Side-chain substitutions in a minibinder against ribosomal protein uL30

The target is large ribosomal subunit protein uL30 from Alphaproteobacteria: MAAKKKTEAKSTVKVTQIGSPIGRPADQGATLVGLGLNKMHRTRELEDTPAVRGMITKVRHLVRVED

The starting binder, a helical protein of 93 residues, is the first lead: SFAAAFFDMIENAINDLADEVRNGPDDVAFLKKKLRGLQYSKRSFKRFYLNARAAGDKEALTAAIKRRFEKVMRMFTDAINLTIRKLRRVESQ

This is the structural model for those sequences.
Amino acid sequence: MAAKKKTEAKSTVKVTQIGSPIGRPADQGATLVGLGLNKMHRTRELEDTPAVRGMITKVRHLVRVED
Amino acid sequence: SFAAAFFDMIENAINDLADEVRNGPDDVAFLKKKLRGLQYSKRSFKRFYLNARAAGDKEALTAAIKRRFEKVMRMFTDAINLTIRKLRRVESQ
């Protein structure tokens, strides 16, 4: 199939900010920014890599994984 | 830049929490929790910034980032004072 080569691209993960970084150590806010998140209820689509998954895990109480 | 996005995130979070205080319930426990969170974050953010400067982080050493830091510190103080004033009003009822 012609689309096969284009669909071999890395999968992505959608992440939504559902919690506030207020009351948390500041490095958690920095991790949200690393995920492209800077405001409640915003969603970002990111490459699904171990580094991205590590950041999601660090702030799992502040985000929701869509999919 | 990453630094600009980081300060935008903090400013948004302070504004969102200040809105929660203004529009939220007249409840002592709720307000005390928000106040403790703001006080903690003010200290944690200050420590984070000062540690970055001490480590020689080139962005943290710029005057532009210092101005953003000072603005955020004023925003924390304003949100804390707002919360204290509402808490005192609620406690006096």

The site comprises a target helix bearing A26, D27, G29, A30, L32 and V33, flanked by the loops S20 to P25 and L37 to M40. The binder meets it mainly with helices 1 and 2. Every structure and binding effect described here is computed rather than measured.

The first step is D16S in binder helix 1, where the aspartate forms a salt bridge with target K39. The predicted binding outlook is strongly negative. The variant cannot be placed reliably on the target, so its contacts are unknown. Serine is short and uncharged, and loss of the charge pairing is a plausible cause.

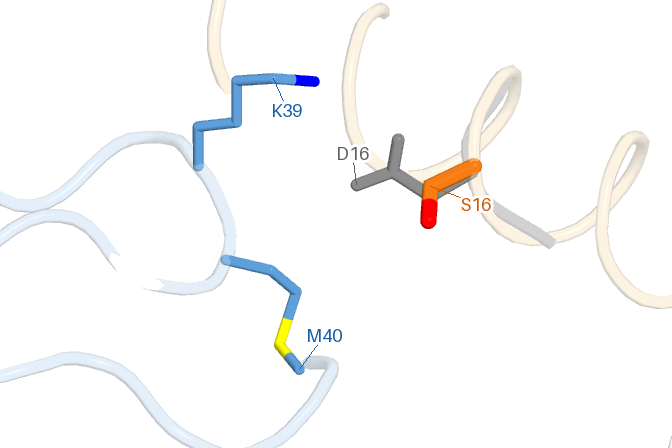
D16S laid onto the lead's pose near target K39 and M40, with the old side chain gray, the new one orange and target residues blue. Here and below, any dashes link polar atoms that lie close in one sampled model; a bond that most other predictions lack is treated as absent in the text.

One turn away, N12S replaces an asparagine that hydrogen bonds to the backbone of target N38. Following this substitution, predicted binding is greatly reduced. No dependable bound arrangement emerges. Serine can also form hydrogen bonds, but it may be too short to make this one.

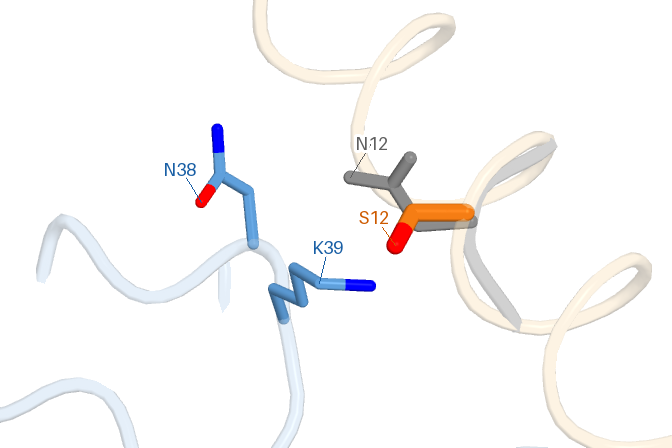
N12S laid onto the lead's pose, with target N38 and K39.

In binder helix 2, L38F enlarges a leucine that only grazes target I22. Introducing it leaves the predicted affinity about the same, and the leucine stays. The phenylalanine does rest against I22, but the added contact brings no evident benefit.

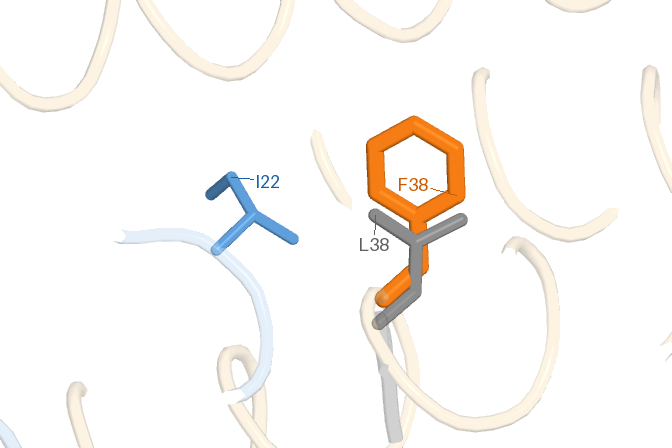
L38F beside target I22.

I14F changes a helix 1 isoleucine that also just brushes target I22. With it in place, the binder is predicted to underperform the current lead. The ring makes no lasting contact with the target, and its bulk may instead disturb the binder's own packing.

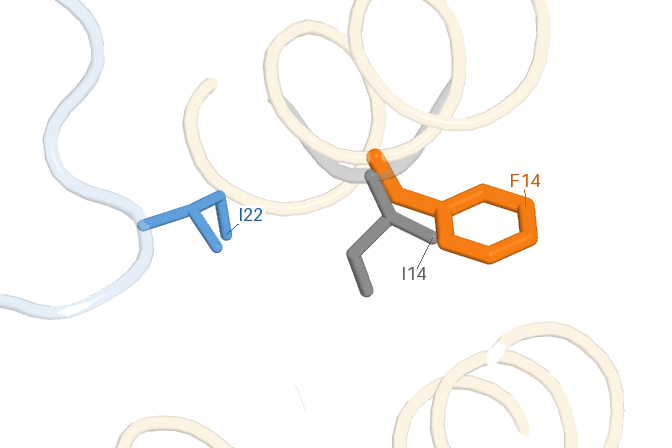
I14F beside target I22.

S41A removes the hydroxyl from a helix 2 serine that lies against target I22 and hydrogen bonds to the backbone of G23. Modelled binding suffers badly. The variant has no well-defined placement, which suggests that the hydroxyl helps fix the binder on this loop.

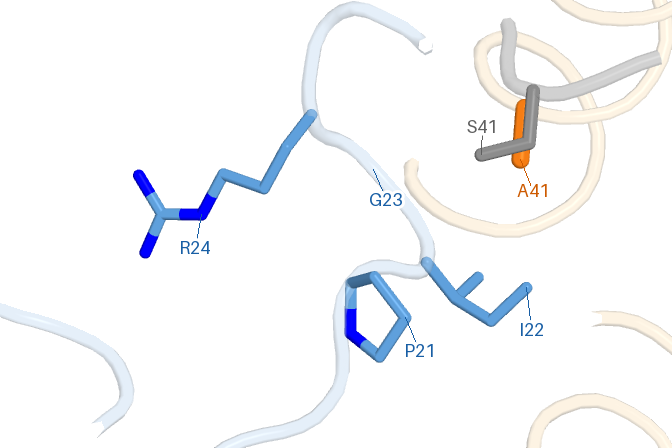
S41A with target P21, I22, G23 and R24.

S41I gives the same position, next to target I22 and G23, a larger hydrophobic side chain. In the computation it looks like a major downgrade. Again the bound arrangement is uncertain. Alanine and isoleucine differ in size but both lack the hydroxyl, so the lost hydrogen bond is the simplest shared explanation.

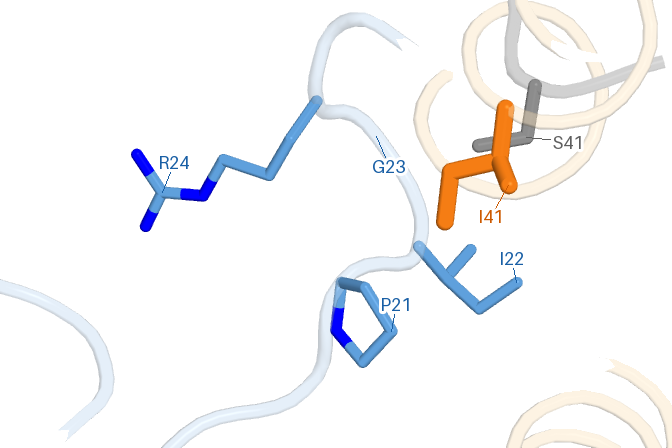
S41I laid onto the lead's pose, with target P21 to R24.

F6S replaces a helix 1 phenylalanine that covers target G29, A30 and V33. The outlook for binding is predicted to be much poorer, and no trustworthy complex results. Glycine and alanine leave a shallow surface on the target helix, which a broad ring can probably cover far better than a small polar serine.

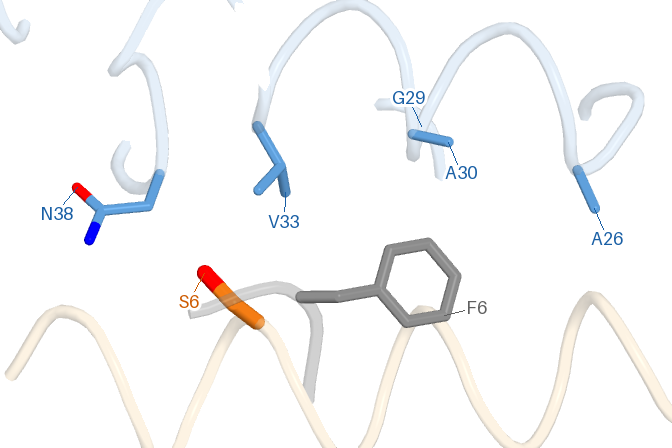
F6S with target A26, G29, A30, V33 and N38.

In helix 2, Y40D replaces a tyrosine lying along target G23, R24 and P25. After the change, computed binding is reduced. The aspartate holds no steady target contact, even with the oppositely charged R24. This stretch of loop seems to suit an aromatic surface better than a short, charged group.

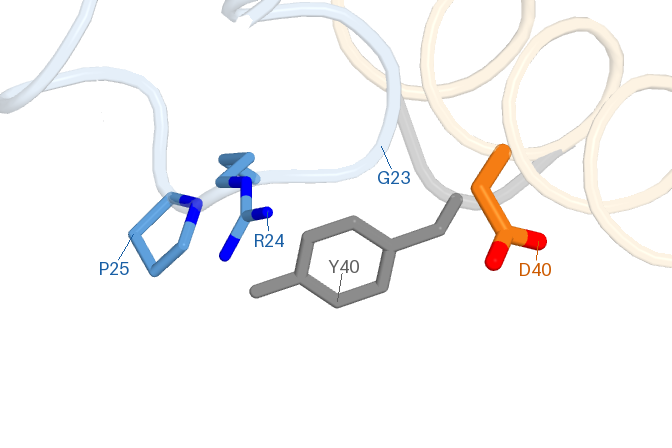
Y40D with target G23, R24 and P25.

L38K returns to the helix 2 leucine at the fringe of target I22. Introducing lysine sharply decreases the predicted affinity and leaves the binder's placement unresolved. So slight a contact hardly explains the loss. Since phenylalanine is tolerated here, the position may need a hydrophobic residue to support the binder's fold.

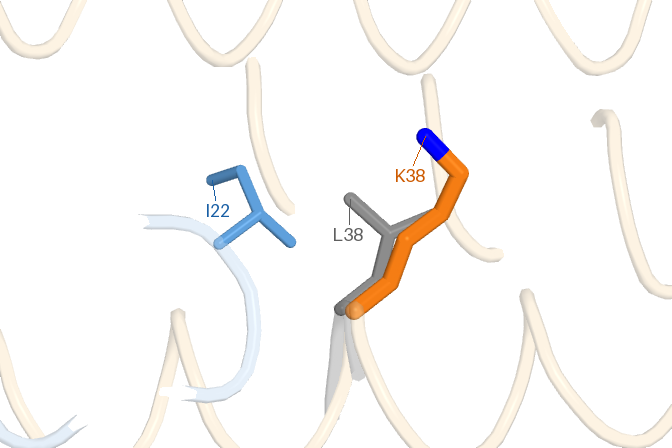
L38K laid onto the lead's pose, with target I22.

M9L alters a helix 1 methionine seated among target P21, G29, V33 and N38. With leucine there, the binder is predicted to outperform the starting design, and it becomes the current lead. Leucine keeps those contacts and adds target L32. Its branched, less flexible side chain probably fills this largely hydrophobic pocket more snugly.

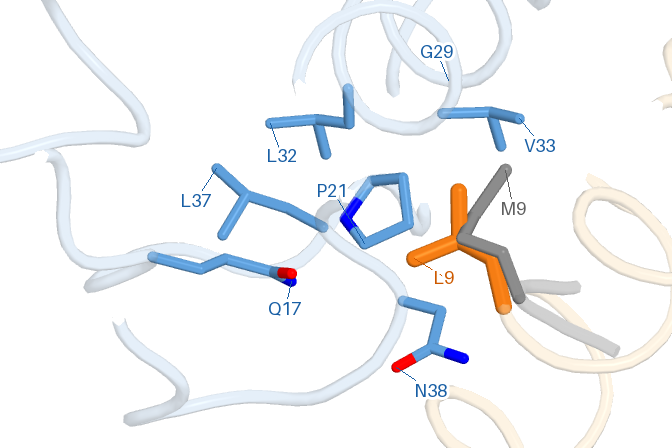
M9L among target P21, G29, L32, V33 and N38.

F45V, made on this new lead, shrinks a helix 2 phenylalanine that has no persistent target contact. Predicted binding improves, and M9L+F45V is carried forward as the current lead. The valine only skims target A26, but binder F48 gains contact with target D27 and A30. The benefit may therefore be indirect, with the smaller residue letting a neighbouring ring settle onto the target helix.

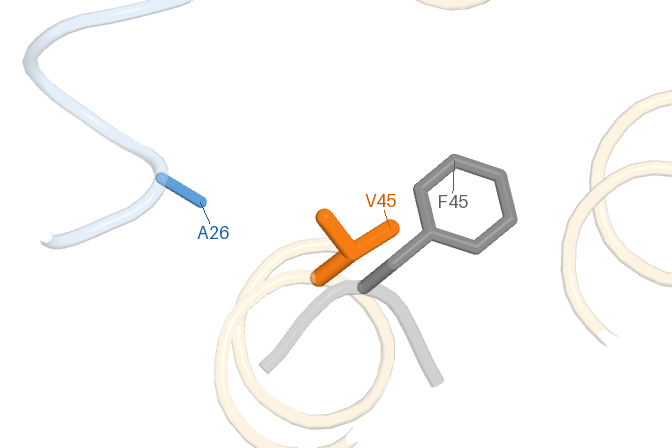
F45V beside target A26.

L9I swaps the leucine touching target P21, G29, L32, V33 and N38 for its isomer. As modelled, this is a downgrade. Isoleucine retains only L32 and N38, although binder A5 now meets target V33 and binder F6 meets target A26. Branching next to the backbone apparently gives the side chain a shape less suited to the pocket.

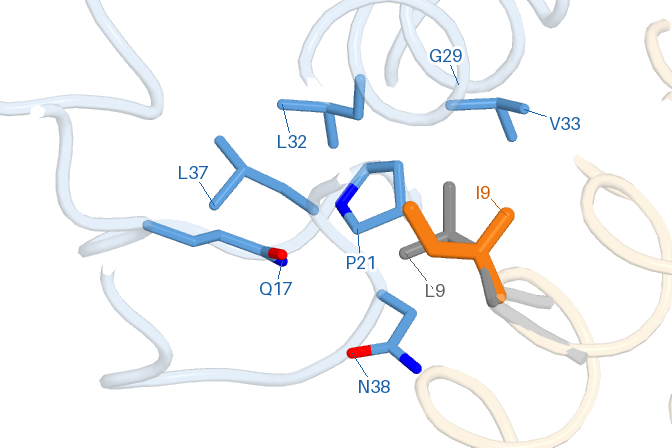
L9I among target P21, G29, L32, V33 and N38.

L9F puts a ring in place of the same leucine, between the target helix and its flanking loops. The computed binding outlook is negative. Phenylalanine keeps the leucine's contacts and reaches target Q17, but binder N12 loses its hydrogen bond to the backbone of target N38. The ring may be large enough to push those partners apart.

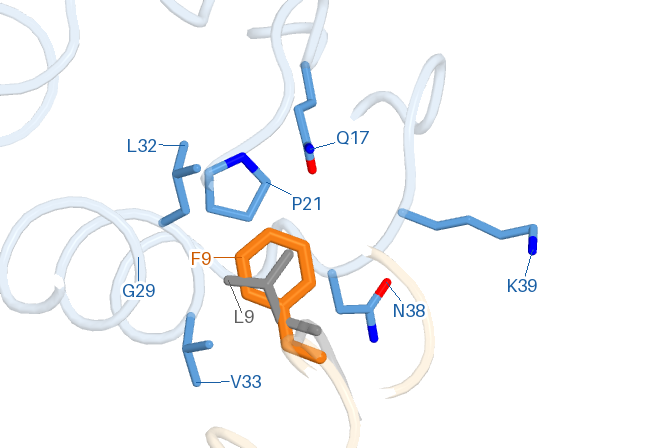
L9F among target Q17, P21, G29, L32, V33 and N38.

A13M lengthens a helix 1 alanine that sits against target P21 and I22. Following it, predicted binding is weaker. Methionine adds contacts with target S20, K39 and M40, and a backbone hydrogen bond appears between binder G37 and target G23. These gains do not explain the result, though a long side chain may fit with strain where the proteins approach closely.

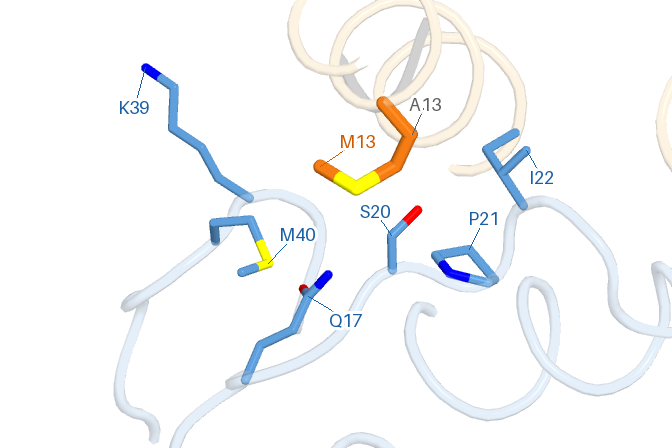
A13M with target S20, P21, I22, K39 and M40.

F48M replaces the helix 2 ring resting on target A26, D27 and A30. It leaves the expected affinity essentially unchanged and is not kept. Methionine touches A26 and D27 but not A30, while the backbones of binder G37 and target G23 form a hydrogen bond. A flexible hydrophobic residue seems able to do much of the ring's work.

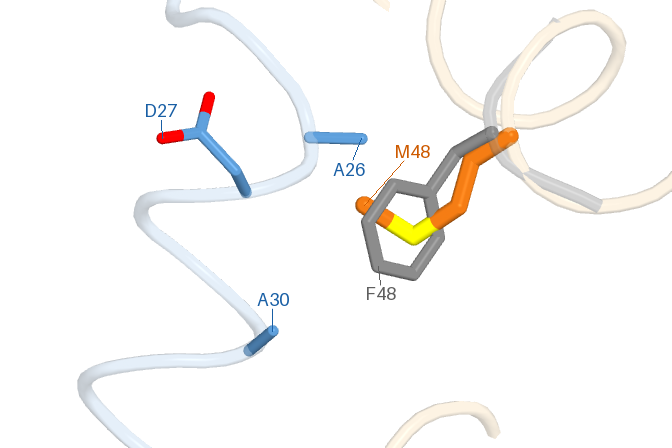
F48M with target A26, D27 and A30.

In helix 3, F76T replaces a phenylalanine that contacts target I22. With threonine there, the binder roughly matches the current lead in predicted binding, so the lead stands. Threonine has no stable target contact and binder F48 loses target D27, while the backbone bond between binder G37 and target G23 appears again. The ring's contact may be dispensable, or these changes may offset one another.

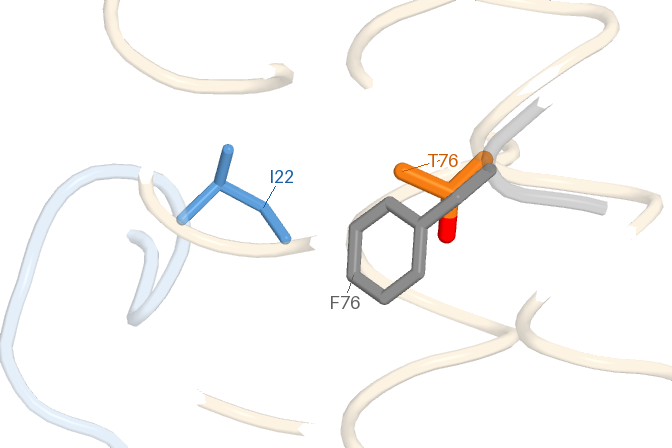
F76T beside target I22.

The best design is M9L+F45V, which has a confidently modelled interface and is predicted to bind far better than the start: SFAAAFFDLIENAINDLADEVRNGPDDVAFLKKKLRGLQYSKRSVKRFYLNARAAGDKEALTAAIKRRFEKVMRMFTDAINLTIRKLRRVESQ

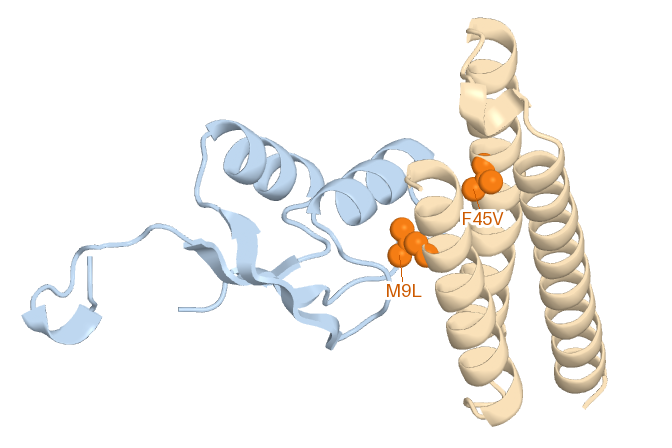
The whole final complex, with the target pale blue, the binder pale orange and the side chains of M9L+F45V as orange spheres.

Against this target, the predictions favor a closely fitted hydrophobic face on binder helix 1. This means phenylalanine at position 6 over target G29, A30 and V33, leucine at 9 reaching target L32, and a small alanine at 13 against target P21 and I22. In helix 2 they favor tyrosine at 40 along the target loop, a hydrophobic residue at 38, and valine over phenylalanine at 45. Position 48 accepts phenylalanine or methionine, and position 76 in helix 3 tolerates threonine.

The predictions also favor keeping binder N12 and S41, which hydrogen bond to the backbone of the two target loops. D16 is likewise preferred to serine, although its salt bridge to target K39 is not among the contacts of the final model. The changes to avoid are removing these polar groups, placing lysine at 38 or aspartate at 40, giving up the ring at 6, using isoleucine at 9, and adding bulk at 9, 13 or 14, even where the larger side chain touches more of the target.